Mutational analysis of a minibinder against a peptidylprolyl isomerase from Acaulospora morrowiae

The target, a peptidylprolyl isomerase, has the sequence: MVLKSKMIEFSKTVCIETIKPGDGKTYPKKGDTVKINYVGKFQDGRIFASTQAGYAFECKIGVGQVIKGWDEGVMKLSLGEQARLTIPPEDAYGSHGFGSVIGPDSTLIFDIELLGIS

The starting design, a minibinder of 69 residues, has the sequence: QEEREKEELVRELRELIRKLREKVKENPDLRRKFGKYNTMLSNAVQNYRQYSIEILREFIEILREFLNQ

Computed backbone of the complex, before any changes:
Amino acid sequence: MVLKSKMIEFSKTVCIETIKPGDGKTYPKKGDTVKINYVGKFQDGRIFASTQAGYAFECKIGVGQVIKGWDEGVMKLSLGEQARLTIPPEDAYGSHGFGSVIGPDSTLIFDIELLGIS
Amino acid sequence: QEEREKEELVRELRELIRKLREKVKENPDLRRKFGKYNTMLSNAVQNYRQYSIEILREFIEILREFLNQ
């Protein structure tokens, strides 16, 4: 038995939990620039990265400028949505990790607010 | 003192990120690796005060090694 209410595309391992709904109408498309606030943390709750107030992160989405879990997950958020993305290592930093900050085979949790699409 | 050193490390990190973007434009096969680096390194540049000097230097070394390939 599997909870498929959050099932998203072919990535069965990325889990999206809505914290606060967005407008339910405006979604990023591949190549759009998204403006995001986020907190990235490990499963034990330690924060490894975050935006600061007034300094949102911007990137083109769906084109490999960010980890795969973001490319797939952020396009499913509507404008203004706050969501928690739980991203398995296969869609994040895999067996290599990233320096000493992210160890091998790390599942990452991102609390994301989608602030803008342009 | 410490903040000044961090500012110097961040200046170097920005330059290396610029070079990484140029390398990825010339070699599309590197795009997925760019995404992994870009997420962490862009945050480090924006929020460098929350990282230690040792971590910032580590990020610089990781990027230099990638650029030398």

The site on the target combines aromatic strand residues (Tyr38, Phe48, Phe57) with loops bearing Gln52 and Tyr55, Val63 to Ile67, and Tyr93 to Ile102. The starting binder lays its second helix across this surface, with its Met40 among target Phe48, Tyr93, Phe98, Val101 and Ile102, while its third helix covers target Phe98 to Val101. All structures and all effects on binding described here are computed rather than measured. Each mutant is made from, and compared with, the best design so far, termed the parent sequence, and mutations always refer to the binder.

1. For predicted binding, Arg31→His + Asn38→Met + Ile55→Ala is very harmful. In the parent sequence, Arg31 lies against target Val63 and Gly64, binder Asn38 hydrogen-bonds to the backbone of target Gln65, and binder Ile55 meets target Val101. The mutant cannot be placed reliably, so loss of the polar bond and the nonpolar contact is only a possible explanation.

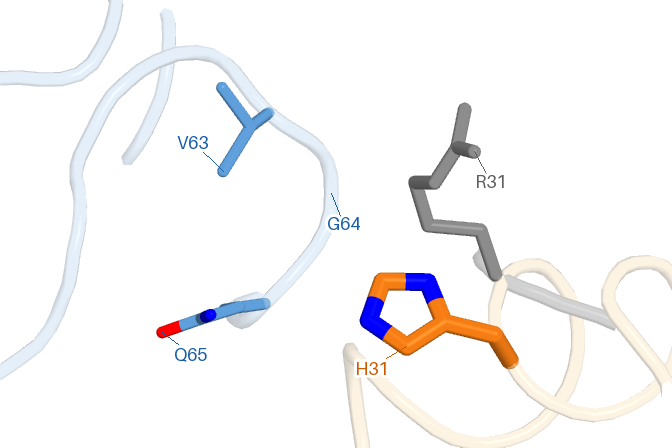
Arg31→His is shown near target Val63, Gly64 and Gln65, with the old side chain gray, the new one orange and target residues blue. The close-ups each come from a single predicted structure, whose polar contacts are dashed; a bond that most other predictions lack is treated as absent in the text.

2. With Met40→Lys + Glu58→Asp, the design is expected to bind far more loosely. No dependable model of the complex emerges. Lysine would bring a charge into methionine's hydrophobic pocket, and the shorter aspartate might not reach target Ser100, whose side chain and backbone both bond to the original glutamate.

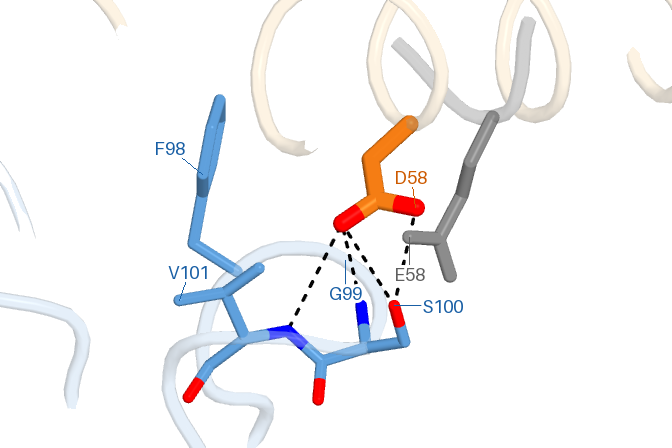
Glu58→Asp is shown beside target Phe98, Gly99, Ser100 and Val101.

3. For Arg31→Ala + Arg32→Trp + Gly35→His, computed binding is down. Binder Arg32 only grazes target Gly64 in the parent sequence, whereas binder Gly35 shares a backbone-to-backbone hydrogen bond with it. A histidine may obstruct so close an approach, although the mutant's placement is too uncertain to show this.

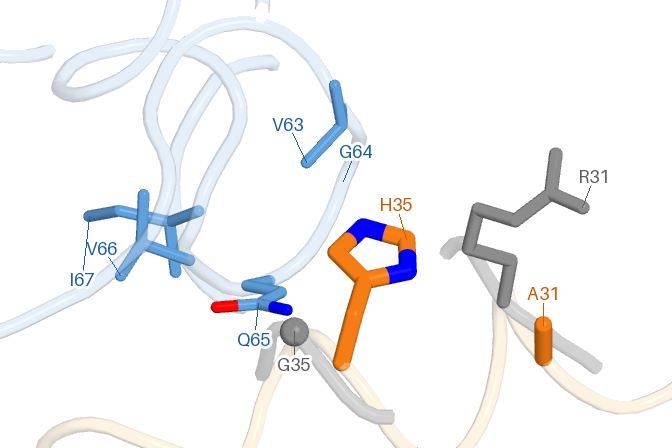
Gly35→His and Arg31→Ala are shown with target Val63 to Ile67.

4. The Met40→Lys + Tyr51→Asp pair sharply reduces predicted affinity and leaves the binding geometry unresolved. Aspartate is unlikely to reproduce the tyrosine's hydrogen bond to the backbone of target Phe48. The lysine, shared with mutant 2, again suggests a penalty for burying charge, though it is not tested alone.

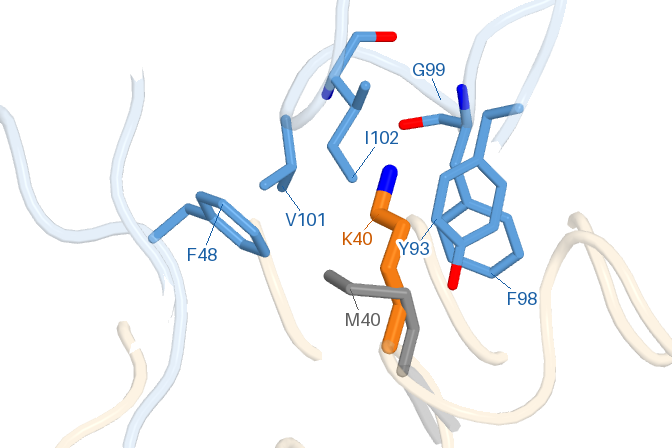
Met40→Lys is overlaid on the earlier design's pose, among target Phe48, Tyr93, Phe98, Val101 and Ile102.

5. For modelled binding, Met40→Leu + Asn43→Ser is highly beneficial. Leucine retains methionine's target partners except Val101, and serine, like asparagine, touches target Ala49 and bonds to the backbone of target Ser50. Elsewhere, binder Lys36 gains target Ile67, binder Asn38 gains target Phe57, and the backbone of binder Thr39 bonds to target Tyr38. The two more compact side chains may together let the helix seat better. This mutant becomes the parent sequence.

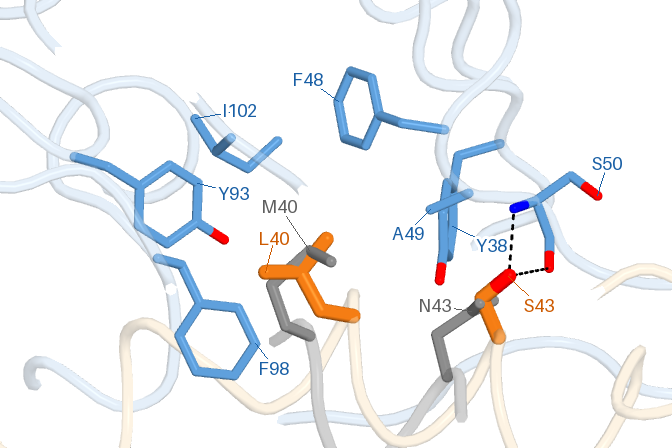
Met40→Leu and Asn43→Ser are shown with target Phe48, Ala49, Ser50, Tyr93, Phe98 and Ile102.

6. With Arg31→Ser + Gly35→Val + Ile62→Leu, the design is predicted to bind more loosely. Serine gives up arginine's contact with target Gln65, which valine now touches, and leucine stays on target Phe98. Binder Lys36 and Glu58 lose target Ile67 and Gly99 respectively, which may reflect a shift caused by added bulk at position 35.

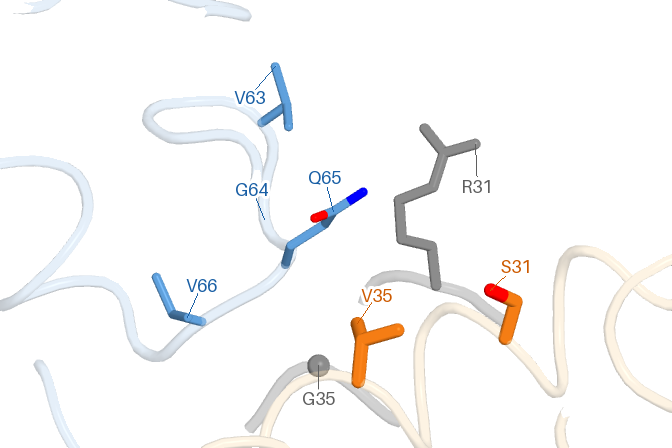
Gly35→Val and Arg31→Ser are shown beside target Val63 to Val66.

7. For Lys36→Tyr, computed binding is up. The residue keeps its backbone hydrogen bond to target Tyr93, but now rests on target Val66 and Ile67 rather than Ile67 and Tyr93. Binder Tyr37 also loses contact with target Tyr93. The gain belongs to this single mutation, perhaps because an aromatic ring suits these nonpolar surroundings in this parent sequence, and it is carried forward.

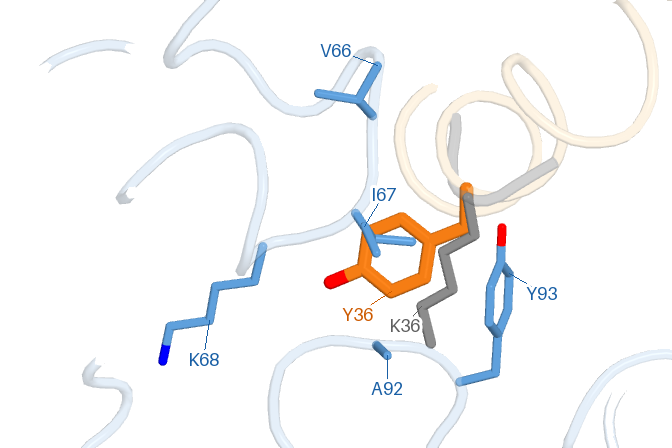
Lys36→Tyr is shown with target Val66, Ile67, Lys68, Ala92 and Tyr93.

8. The Gly35→Tyr + Gln46→Ser pair greatly reduces predicted affinity. Glutamine hydrogen-bonds to the backbones of target Gln52 and Tyr55, whereas the short serine scarcely reaches that loop. Tyrosine meanwhile sets a large ring against target Gln65, which glycine only brushes. Either lost bonding or crowding could be responsible.

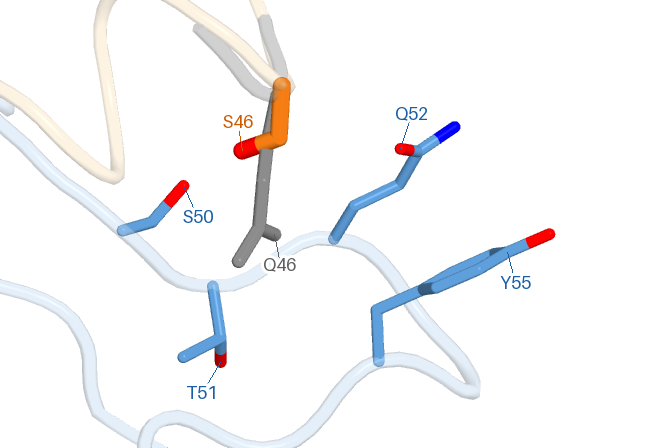
Gln46→Ser is shown beside target Ser50, Thr51, Gln52 and Tyr55.

9. For expected binding, Arg32→Phe + Leu40→Arg + Glu58→Arg is severely harmful, and no trustworthy complex is obtained. Binder Arg32 has little contact to lose at this stage. The likelier causes are a charge in leucine's hydrophobic pocket and disruption of the glutamate's bonds to target Ser100.

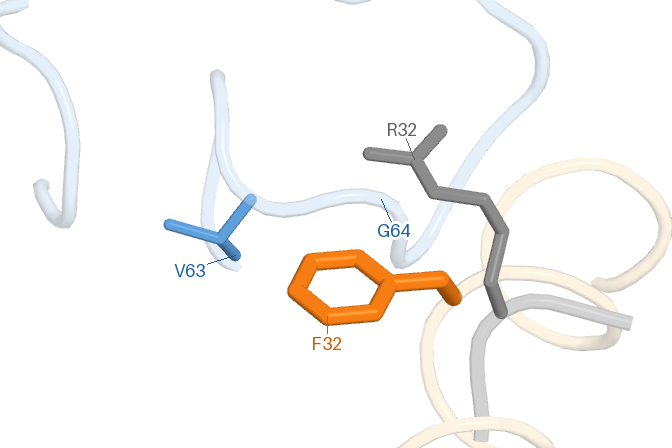
Arg32→Phe is overlaid on the earlier design's pose, near target Val63 and Gly64.

10. With Tyr37→Met + Thr39→Ile + Ser42→Asn, the design is predicted to bind more tightly. Methionine stays on target Phe98. Isoleucine keeps threonine's contacts with target Tyr38 and Trp70 and trades Phe57 for Val66, Ile67 and Phe110, plausibly filling this hydrophobic cavity better. Asparagine remains on target Phe57 and adds a hydrogen bond to target Tyr38. Binder Arg32 now bonds to the backbone of target Val66 and forms a salt bridge with target Asp71, although binder Tyr36 leaves target Val66 and Ile67, and binder Asn38 leaves target Phe57. All three mutations are retained, their separate contributions unknown.

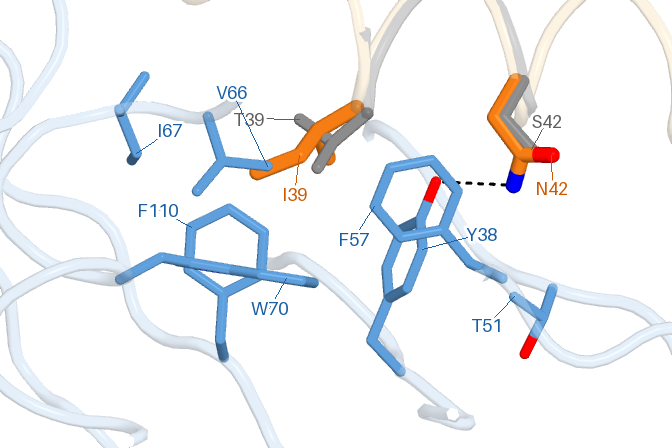
Thr39→Ile and Ser42→Asn are shown with target Tyr38, Phe57, Val66, Ile67, Trp70 and Phe110.

11. For Gly35→Phe + Asn38→Phe + Gln46→Arg, modelled binding is steeply down. The rings at binder positions 35 and 38 meet target Gln65 and Phe57 respectively, and arginine lies on target Tyr55, but the hydrogen bonds to the target backbone at Gln65, Gln52 and Tyr55 disappear. Binder Arg32 also loses its salt bridge, and binder Asn47 its bond to target Gln52. The new packing apparently cannot replace these polar interactions.

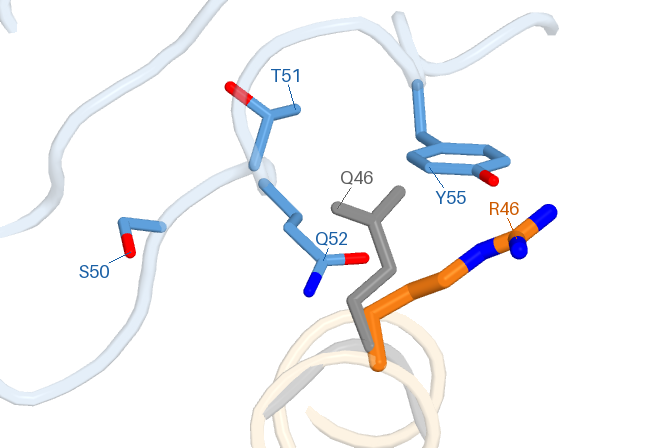
Gln46→Arg is shown with target Ser50, Thr51, Gln52 and Tyr55.

12. The Tyr36→Gly + Leu40→Phe + Glu58→Gly combination strongly reduces computed affinity. Binder position 36 keeps only its backbone bond to target Tyr93, position 58 releases target Gly99 and Ser100, and binder Ile62 loses target Phe98. Phenylalanine touches all of leucine's partners and also target Val101, so a wider reach in the pocket does not rescue the mutant. The ring may fit poorly, or the glycines may cost both contacts and helix stability.

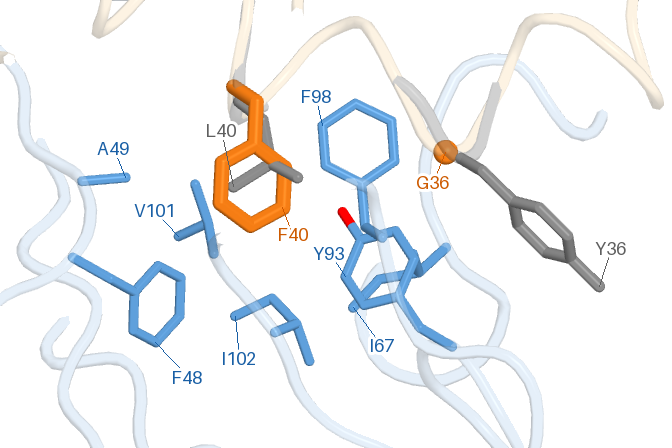
Leu40→Phe and Tyr36→Gly are shown with target Phe48, Ile67, Tyr93, Phe98, Val101 and Ile102.

13. With Arg31→Val + Ile55→Tyr + Ile62→Tyr, the design is expected to bind much like the parent sequence, which is kept. The new residues preserve contact with target Gly64, Val101 and Phe98 respectively, with small packing changes elsewhere. Both third-helix positions thus appear to have room for an aromatic ring.

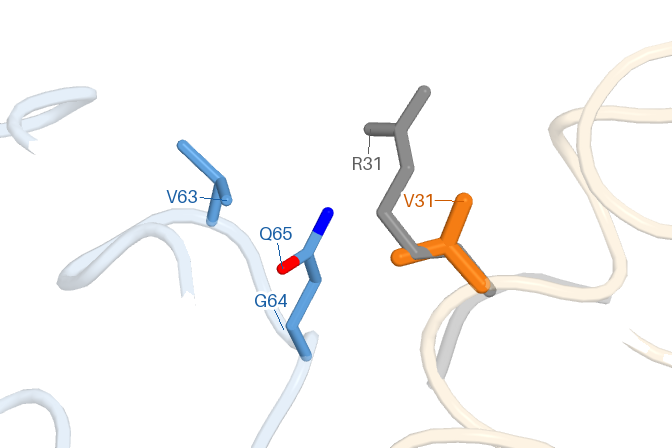
Arg31→Val is shown near target Val63, Gly64 and Gln65.

14. For Arg32→Leu + Met37→Leu + Glu58→Ser, predicted binding is down. Binder Leu37 still covers target Phe98, but Leu32 cannot make arginine's polar links to target Val66 and Asp71. Serine loses the glutamate's hold on target Gly99 and Ser100, and binder Ile55 parts from target Val101. Either set of losses could explain the decline.

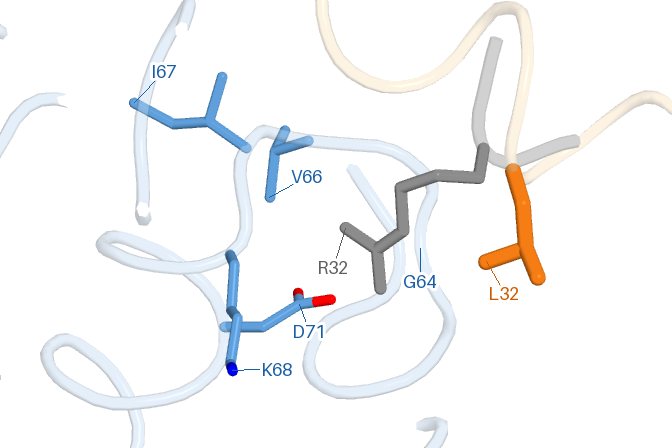
Arg32→Leu is shown with target Gly64, Val66 and Asp71.

15. The Arg31→Asn + Arg32→Gln + Met37→Leu combination is about neutral for predicted affinity and is not adopted. Asparagine only skims target Val63 to Gln65, glutamine makes no lasting contact, and leucine stays on target Phe98, while binder Asn38 regains target Phe57. The salt bridge therefore seems dispensable, which points to Glu58→Ser as the likelier cause in mutant 14.

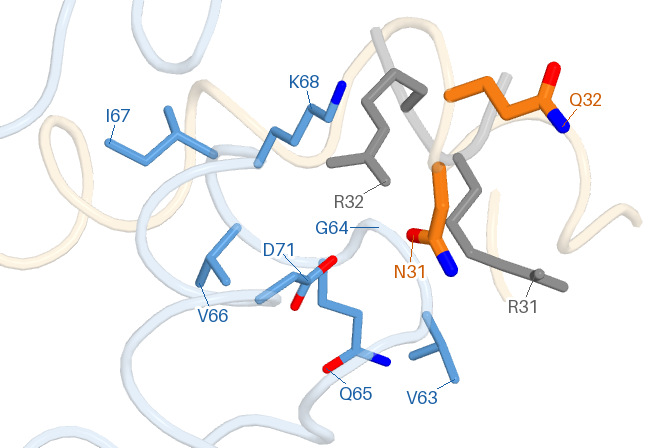
Arg32→Gln and Arg31→Asn are shown with target Val63 to Lys68 and Asp71.

16. For computed binding, Leu40→Ala + Asn42→Asp + Phe59→Asp is very harmful. Of leucine's partners, alanine reaches only target Phe98. Binder Asp59 hardly touches that ring, whereas phenylalanine covers both it and target Val101. Binder Asp42 preserves asparagine's contacts, so lost hydrophobic packing is the simplest reading, although the added charges may also matter.

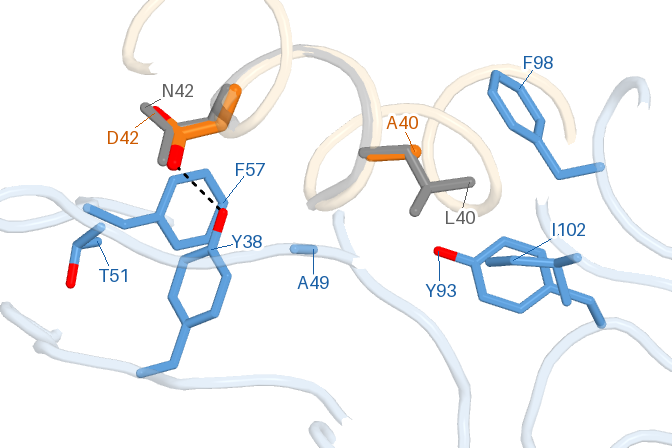
Leu40→Ala and Asn42→Asp are shown with target Tyr38, Phe57, Tyr93, Phe98 and Ile102.

17. With Arg31→Glu + Asn38→Arg + Leu63→Ala, the design is predicted to bind more tightly. Binder Arg38 keeps asparagine's hydrogen bond to the backbone of target Gln65 and adds packing against target Phe57 and Gln65, as suits a long side chain with a polar tip. Binder position 31 moves from target Gly64 to Gln65, and position 63 has no stable target contact before or after. The three mutations enter the parent sequence together.

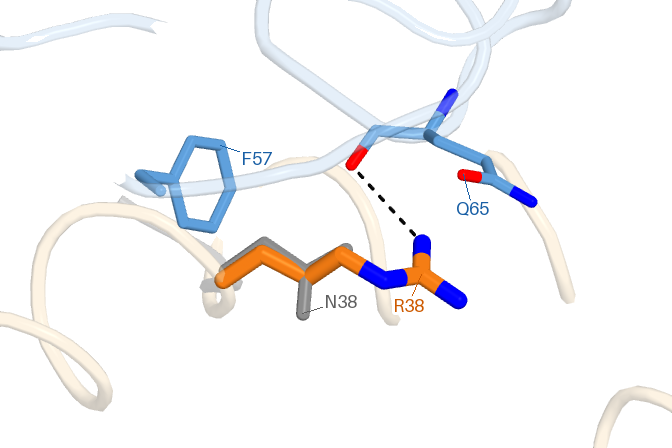
Asn38→Arg is shown with target Phe57 and Gln65.

18. For Glu31→Gln + Tyr36→Lys + Phe59→Tyr, modelled binding is essentially flat, and the parent sequence stands. Each residue keeps its target partners: Gln65 for the first, Tyr93 for the second, and Phe98 and Val101 for the third. The advantage of tyrosine in mutant 7 may have faded with its contacts to target Val66 and Ile67, or the accompanying mutations may offset its removal.

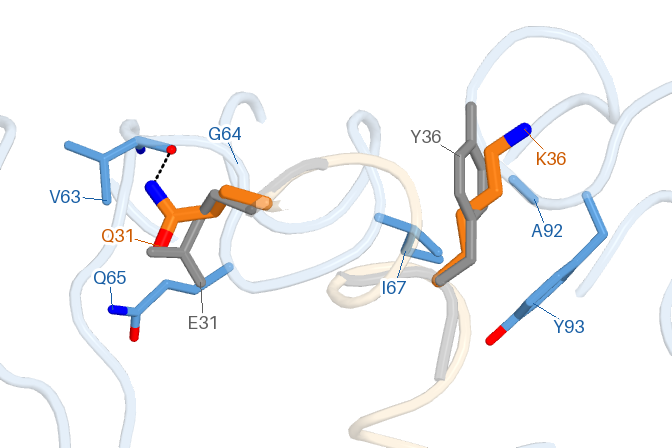
Tyr36→Lys and Glu31→Gln are shown with target Gly64, Gln65, Ile67 and Tyr93.

19. The Arg38→Phe substitution reduces predicted affinity. Phenylalanine still lies against target Phe57 but loses both the packing on target Gln65 and the hydrogen bond to its backbone. New contacts from binder Glu31 to target Val63 and Gln65 do not make up the difference. Because this mutation stands alone, it supports the inference that position 38 benefits from a hydrogen-bond donor.

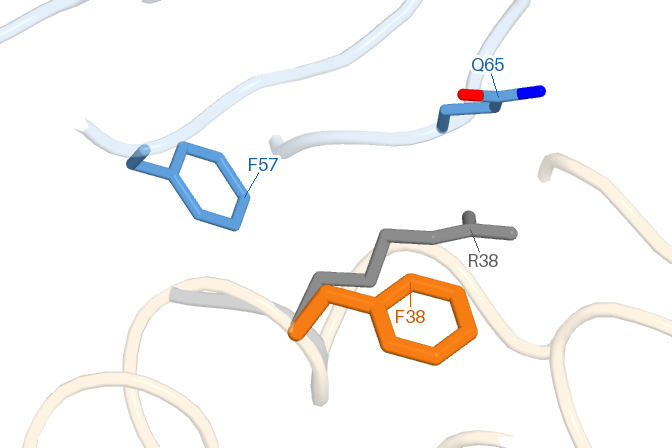
Arg38→Phe is shown beside target Phe57 and Gln65.

The best design is mutant 17, which accumulates the mutations of mutants 5, 7, 10 and 17 and is predicted to bind far better than the starting design. Its sequence is: QEEREKEELVRELRELIRKLREKVKENPDLERKFGYMRILLNSAVQNYRQYSIEILREFIEIAREFLNQ

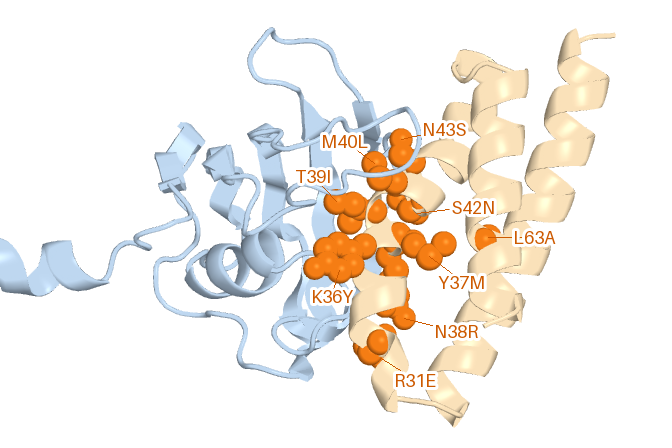
The final complex is shown with the target pale blue, the binder pale orange and side chains that differ from the start as orange spheres.

In this confidently modelled complex, the predictions favor a second helix with aliphatic residues at its center: binder Ile39 against target Tyr38, Val66, Trp70 and Phe110, and binder Leu40 against target Phe48, Tyr93, Phe98 and Ile102. Binder positions 37, 55, 59 and 62 cover target Phe98 and Val101 and accept a range of large nonpolar or aromatic side chains.

Around this core, the predictions favor polar residues of suitable reach: binder Arg38 for the backbone of target Gln65, Asn42 for target Tyr38, Ser43 and Asn47 for the backbone of target Ser50, Gln46 for the backbones of target Gln52 and Tyr55, and Glu58 for target Ser100. Binder positions 31 and 32 appear more permissive, and the benefit of Tyr36 may depend on context.

The predictions disfavor phenylalanine in place of binder Arg38. On the less direct evidence of combined mutations, they also disfavor adding bulk at binder Gly35, placing a charged, very small or aromatic residue at position 40, putting aspartate at position 59, and giving up the hydrogen bonds of Gln46 or Glu58.